Client: My target is a type 11 methyltransferase from Metallosphaera, possibly just one domain. How does the starting minibinder sit on it?

Target: MVQDRKIPPFILDNPVRRAFSPPTRILDRFRDSIIPGMTVLDVGSGPGFFIPLLSRLVGEKGKVWAVDPDPRAIDRIKRKGLSNVEARVGSASSLSFLGDESVDFVFSNLVLCCLVDHKGAVDEMRRVMRRSARAYVSSRKGRGKDPRSVKEEEWKELLSKFKVIRSGSSFMEWWALVEK

Starting binder: GLTPSERREMRAMARAYAELILKADSPEERRRVYAMVEDMFQDPEVRAEALRVMREVAEARGSNAFDLFMEAAQ

Backbone model:
């Protein structure tokens, strides 16, 4: 039985990643969609690589939800001591602790390529988003036969559930800023 | 294959991983760096080149760090 991939925190947050792919590298892709006071969801947050940035963007009156299936990652987020951040162990495909249309923005960076259930994750993302809310989504470009991989045709199909505002790619990933 | 710009970035990353193995002082730390390298360079041909760059950096420093790194990855 193939299961969702849990990536150890040291893979997701280490000196090389901070030197070459700091959180600010992708900031211009989505920052105009987050303003102070918003409730933002970081789905598949890992150990919180983006959490300090998102916490700052929403400000003291805003809120960031962080969700990751790895309790070690969630513990690292809680230790950051950020008063506007709530961290939960959970699945991207089952966000039952969040109500329908309860978040202003979803951040889902390099998460789909770790999941067995891509459609379920996108359905949950859309469910929790307010009408006309935006999301930043990205995935490693899939290859081979791994059922978690996201190949180009599937990427396009998953994005078809949204209005695409901006998008792009690199040698290793696709990304999009989308609207519900 | 990688474009010239992508190759430069890959090689710069590989040099940064080489600095991590030069500082590593246990097999566990070395295994962690190997896992980072595998995750970053998922294409076997790209990973092979990245590993060659790491070896070159360690050898230029007169260090056996790359040998220890590869032993730990076994």
């Amino acid at each position: 039985m193939v299961q969702d991939r849990k990536i150890p925190p040291f893979i997701l947050d280490n000196p090389v990643r901070r030197a070459f792919s700091p959180p600010t590298r992708i900031l211009d892709r989505f920052r105009d969609s987050i303003i102070p006071g918003m409730t933002v969801l970081d789905v598949g947050s890992g150990p919180g690589f983006f959490i300090p940035l998102l916490s700052r963007l929403v400000g003291e009156k805003g809120k960031v939800w962080a969700v990751d299936p790895d309790p070690r990652a969630i513990d690292r987020i809680k230790r950051k001591g950020l008063s506007n951040v709530e961290a939960r162990v959970g699945s991207a495909s089952s966000l039952s602790f969040l109500g329908d249309e309860s978040v202003d923005f979803v951040f889902s960076n390099l998460v789909l390529c770790c999941l067995v259930d891509h459609k379920g994750a996108v359905d949950e993302m859309r469910r929790v988003m307010r009408r006309s809310a935006r999301a930043y989504v990205s995935s490693r470009k899939g290859r081979g036969k791994d059922p978690r991989s996201v190949k180009e045709e599937e990427w396009k199909e998953l994005l078809s559930k949204f209005k695409v505002i901006r998008s792009g790619s690199s040698f290793m990933e696709w990304w999009a800023l989308v609207e519900k | 294959g990688l474009t010239p710009s992508e190759r430069r970035e890959m090689r710069a990353m590989a040099r940064a991983y080489a600095e991590l193995i030069l500082k590593a002082d246990s097999p566990e730390e070395r295994r962690r760096v190997y896992a980072m390298v595998e995750d970053m360079f998922q294409d076997p041909e790209v990973r092979a080149e990245a590993l060659r760059v790491m070896r070159e950096v360690a050898e230029a420093r007169g260090s056996n760090a790359f040998d220890l790194f590869m032993e730990a990855a076994q």

Consultant: Its first helix lies against the target's Pro15, Val16 and Phe20, reaching Phe171 in a loop. Its second covers the target's Phe10, Ile11 and Asn14, and the binder's Asp39 pairs with the target's Arg5. Every structure and effect here comes from computer prediction, with nothing measured in a lab.

Client: With arginine in place of the binder's Leu20, is it predicted to become less sticky toward the target?

Consultant: Yes, less sticky. Leucine rests on the target's Pro15 and Val16, whereas arginine finds no lasting contact, and the binder's Ala12 and Ala16 lose packing too. A charged side chain probably suits this greasy patch poorly.

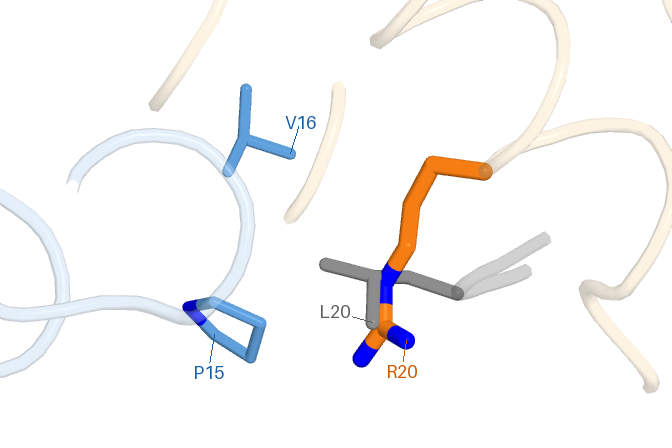
Arginine in place of Leu20 by the target's Pro15 and Val16, with the old side chain gray, the new one orange and target residues blue. Only one of the repeated predictions is pictured each time, with dashes for its possible hydrogen bonds; the text counts only contacts that most of the models share.

Client: Does tyrosine in place of Ala12 favour or disfavour predicted binding?

Consultant: It disfavours it. Both residues touch the target's Phe20, so the contacts don't explain the loss. The ring may simply be too bulky.

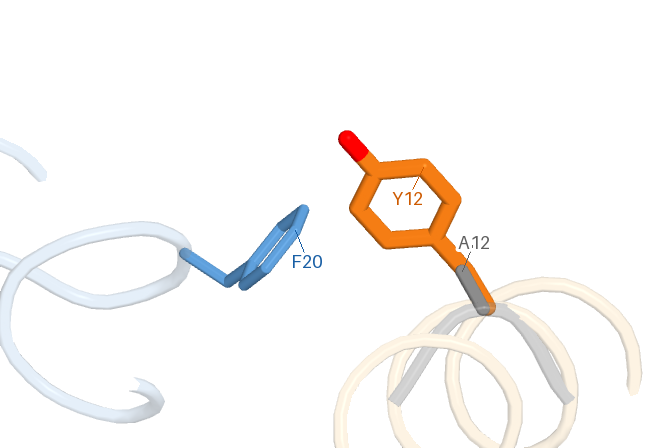
Tyrosine in place of Ala12 near the target's Phe20, with the old binder overlaid on the new pose.

Client: Should valine in place of Leu2 make it bind less or more avidly than the running best?

Consultant: About equally, in the prediction. Leucine only grazes the target's Phe171, while valine settles against it, but the added packing brings no clear benefit. The starting design remains the running best.

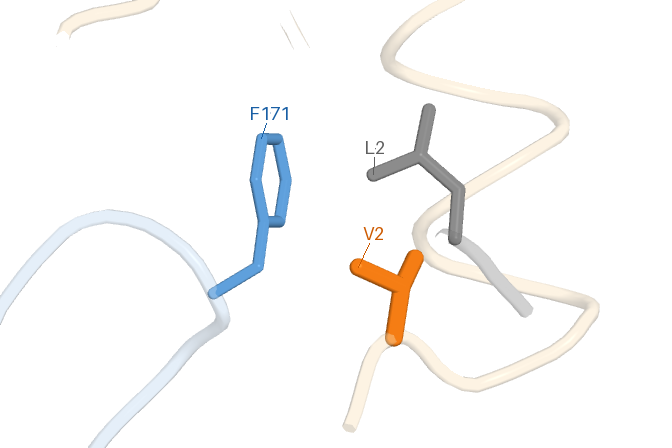
Valine in place of Leu2 beside the target's Phe171.

Client: With glutamate in place of Gln42, is the binder expected to become less sticky?

Consultant: No, stickier, and this becomes the running best. Glutamine just brushes the target's Arg5, Arg140 and Arg143. Glutamate hydrogen-bonds to the backbone of the target's Arg143 and Gly144, while the binder's Glu6 gains a salt bridge to that Arg143. Negative charge plausibly suits this basic loop.

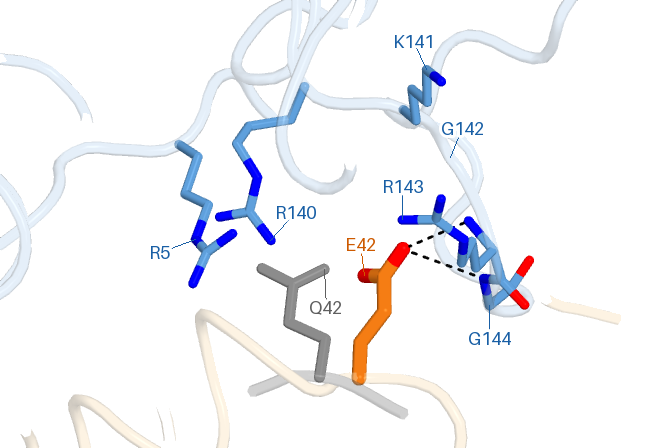
Glutamate in place of Gln42, with the target's Arg5 and its loop from Arg140 to Gly144.

Client: Does lysine in place of Asp39 favour modelled binding?

Consultant: It strongly disfavours it. In the running best, aspartate forms salt bridges with the target's Arg5, Arg17 and Arg140. Lysine still touches the target's Ile11, but brings positive charge close to Arg5 and Arg140, probably turning attraction into repulsion.

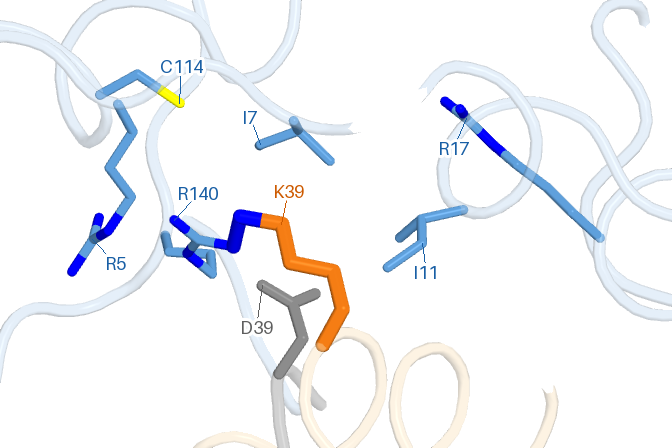
Lysine in place of Asp39 among the target's Arg5, Ile11, Arg17 and Arg140.

Client: With glutamate in place of Met40, is predicted binding less or more avid?

Consultant: More avid, so the running best now carries both Glu40 and Glu42. Methionine leans on the target's Arg17, Phe171 and Met172. Glutamate keeps only Arg17, but adds a salt bridge to it, which the binder's Asp39 gives up. The binder's Tyr17 also gains a hydrogen bond to the target's Asn14. The new pairing and these adjustments seem to outweigh the lost packing.

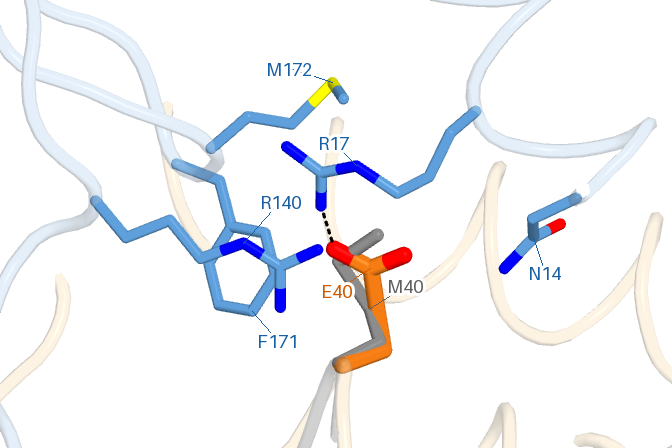
Glutamate in place of Met40, with the target's Arg17, Arg140, Phe171 and Met172.

Client: Does tyrosine in place of Glu6 leave the modelled binder less sticky?

Consultant: Yes, less sticky. Glutamate pairs with the target's Lys141 and Arg143 and touches Phe171. Tyrosine lies against the target's Phe171 and Met172, but forms neither salt bridge, and the binder shifts position. Extra packing apparently cannot replace the charge.

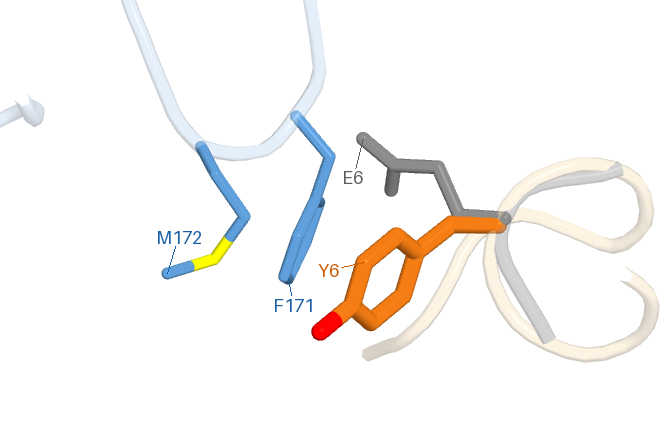
Tyrosine in place of Glu6 by the target's Phe171 and Met172, with the old binder overlaid on the new pose.

Client: Is tyrosine in place of Leu2 expected to favour binding or disfavour it?

Consultant: To disfavour it heavily. Leucine now touches the target's Arg143 and Phe171, and tyrosine keeps both, even adding a hydrogen bond to Arg143. However, the binder's Met13 and Glu40 each lose some packing. Since valine is tolerated in the starting design, the larger ring may be unsettling the fit.

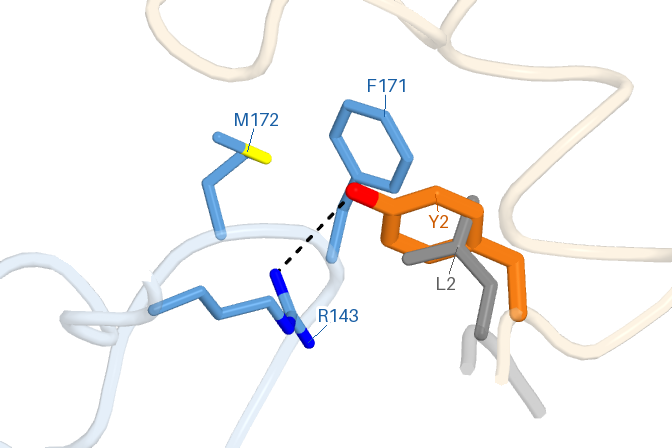
Tyrosine in place of Leu2 near the target's Arg143, Phe171 and Met172.

Client: Would glutamine in place of Glu6 bind less or more avidly than the running best?

Consultant: Far less avidly, by the prediction. Glutamine touches the target's Ser170 and Phe171 but loses the salt bridges to Lys141 and Arg143, and the binder's Glu9 loses its hydrogen bond to the target's Phe171 backbone. Glutamine is nearly glutamate's shape, so this points to charge, as tyrosine does.

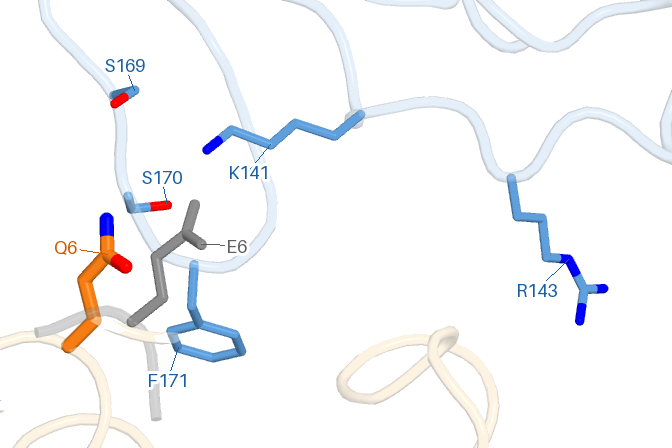
Glutamine in place of Glu6, with the target's Lys141, Arg143, Ser170 and Phe171.

Client: With aspartate in place of Tyr17, does predicted stickiness drop?

Consultant: Yes, sharply. Tyrosine hydrogen-bonds to the target's Asn14 and covers Val16. With aspartate, no reliable binding arrangement emerges, so its contacts are unknown. A short, charged side chain probably cannot do both jobs.

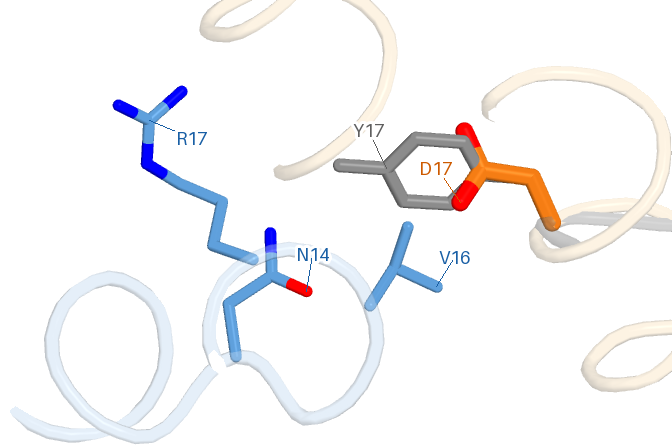
Aspartate in place of Tyr17, overlaid on the earlier pose by the target's Asn14, Val16 and Arg17.

Client: Does threonine in place of Val46 favour or disfavour computed binding?

Consultant: Neither, it seems. The two are similarly shaped and both touch the target's Phe171, so a hydroxyl appears tolerable on this part of the third helix. Valine stays.

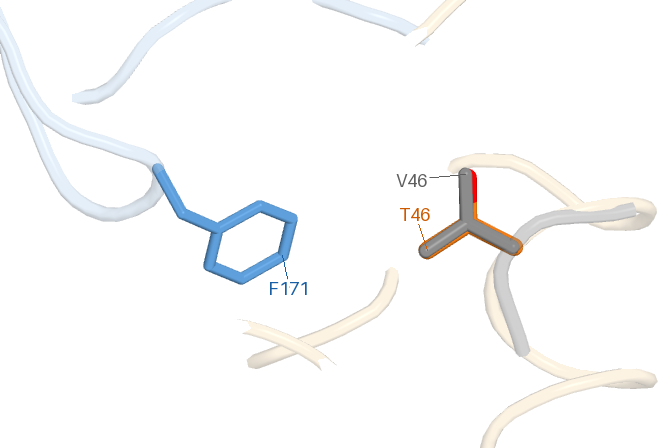
Threonine in place of Val46 against the target's Phe171.

Client: Is the design with arginine in place of Glu42 predicted to bind less or more avidly?

Consultant: Less avidly. By now glutamate only skims the target's loop from Lys141 to Gly144. Arginine presses against the target's Arg5 and Arg140, putting like charges together, and the binder's Asp39 loses its bridge to Arg5. With glutamate also beating glutamine, this position seems to prefer negative charge.

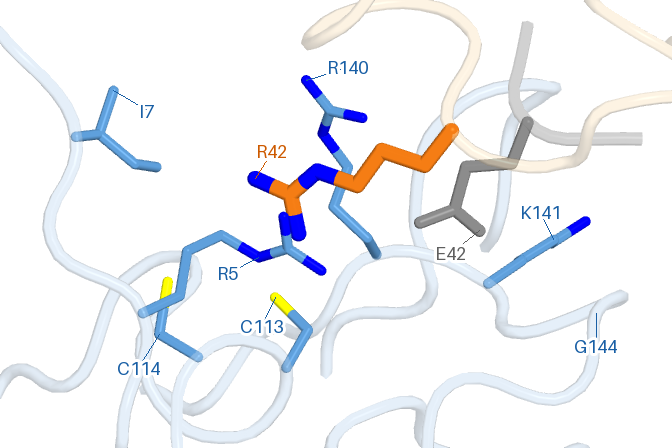
Arginine in place of Glu42 near the target's Arg5, Arg140, Lys141 and Gly144.

Client: With isoleucine in place of Val46, is the binder expected to become less sticky?

Consultant: No, about equally sticky. Isoleucine meets the target's Phe171 as valine does, and its extra carbon finds no new partner. The running best is unchanged.

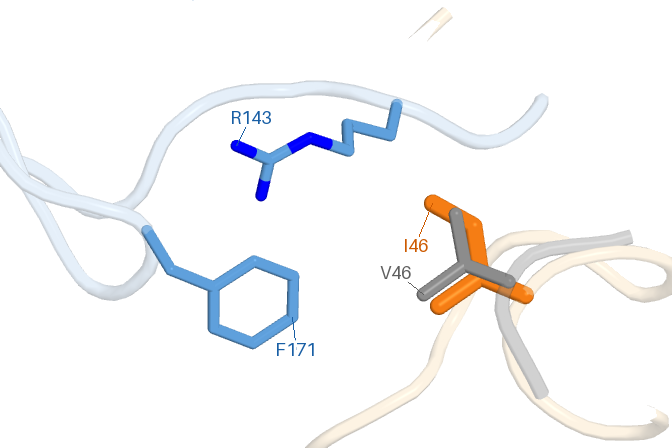
Isoleucine in place of Val46, with the target's Arg143 and Phe171.

Client: Does glutamine in place of Phe41 favour predicted binding?

Consultant: It greatly disfavours it. Phenylalanine packs against the target's Phe171, whereas the glutamine design has no trustworthy placement on the target. The ring may anchor that contact, support the binder's own fold, or both.

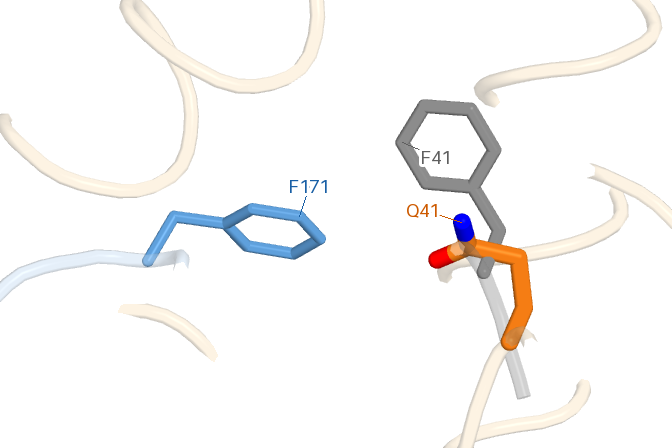
Glutamine in place of Phe41, overlaid on the earlier pose beside the target's Phe171.

Client: With leucine in place of the binder's Met10, is modelled binding less or more avid?

Consultant: Much less avid. Both touch the target's Phe171, but with leucine the binder's Glu6 loses its bridges to the target's Lys141 and Arg143. Branched leucine may fit less easily than flexible methionine, disturbing its neighbours.

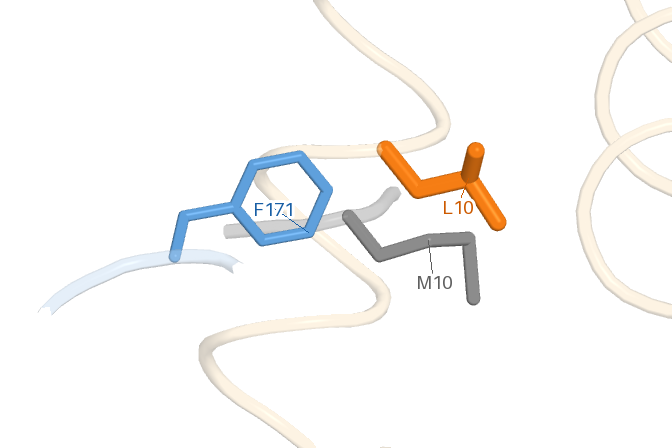
Leucine in place of Met10 against the target's Phe171.

Client: Does valine in place of Ala35 make the binder less sticky in the prediction?

Consultant: No, it is about as sticky. Alanine touches the target's Phe10, and valine reaches Ile11 as well. There appears to be room but little to gain, so alanine stays.

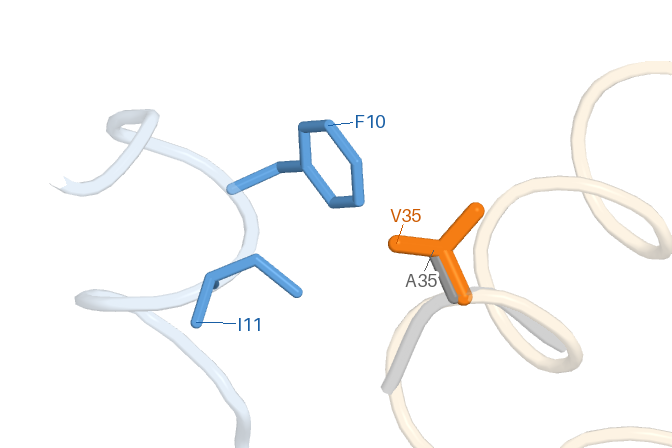
Valine in place of Ala35 by the target's Phe10 and Ile11.

Client: Is leucine in place of Met13 predicted to favour binding or disfavour it?

Consultant: To disfavour it strongly. Methionine spans the target's Val16, Phe20, Phe171 and Met172. Leucine misses Val16, and the binder's Glu40 stops packing against the target's Arg17. Methionine's reach probably helps it join the target's helix and loop patches.

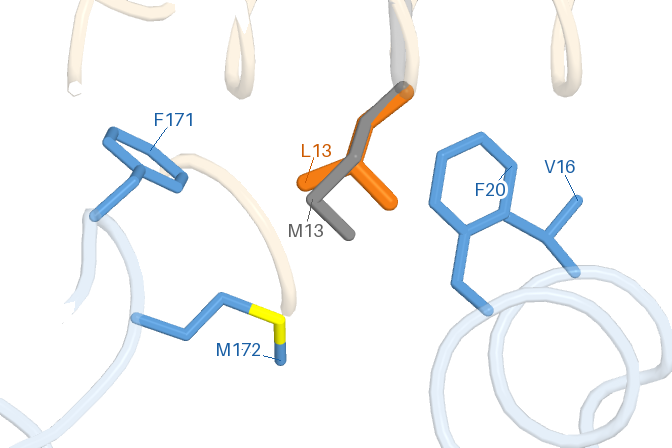
Leucine in place of Met13 among the target's Val16, Phe20, Phe171 and Met172.

Client: Should tyrosine in place of Arg32 bind less or more avidly than the running best?

Consultant: Far less avidly, as modelled. Both lie against the target's Phe10, so the local contact doesn't explain it. Farther away, the binder's Met13 loses the target's Val16 and Met172, perhaps reflecting a subtle change in seating.

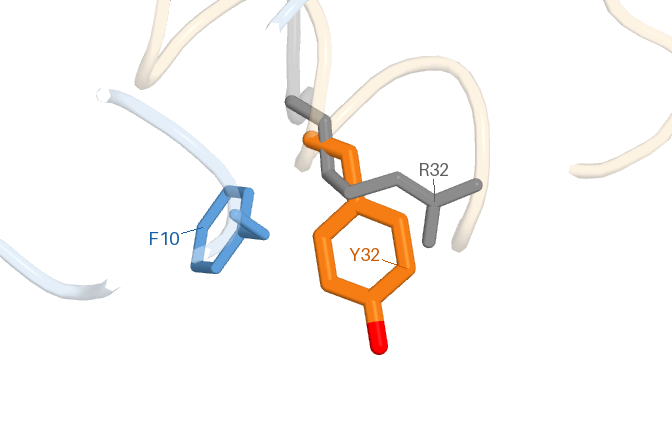
Tyrosine in place of Arg32 beside the target's Phe10.

Client: Which design is best overall?

Consultant: The one carrying two mutations, glutamate in place of Met40 and of Gln42. It is predicted to bind far better than the start, with a confidently modelled interface.

Final binder: GLTPSERREMRAMARAYAELILKADSPEERRRVYAMVEDEFEDPEVRAEALRVMREVAEARGSNAFDLFMEAAQ

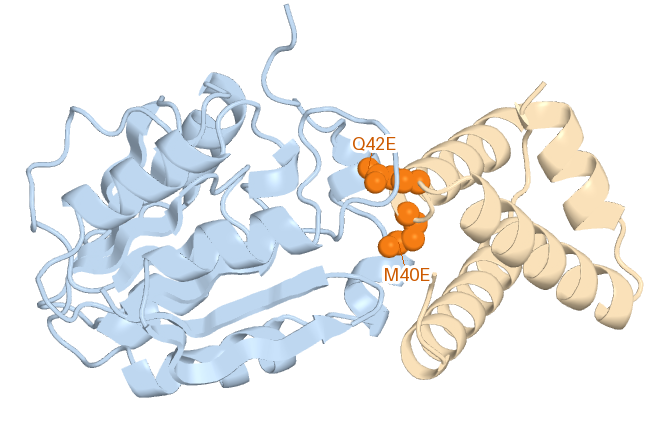
The final complex, with the target pale blue, the binder pale orange and the changed side chains as orange spheres.

Client: What does this target want from a binder?

Consultant: The predictions favour acidic side chains around a closely fitted hydrophobic patch. The binder's Glu6, Asp39, Glu40 and Glu42 face the target's basic region of Arg5, Arg17, Arg140, Lys141 and Arg143. The binder's Met10, Met13 and Phe41 gather around the target's Phe171, while its Tyr17 and Leu20 cover the target's Val16. Binder positions 35 and 46 tolerate modest changes.

They also favour keeping Arg32 and avoiding positive charge at binder positions 39 and 42, a neutral residue at 6, and tyrosine at 2 or 12. Charged or polar replacements at 17, 20 and 41 fare poorly, and even leucine is a poor substitute for methionine at 10 or 13.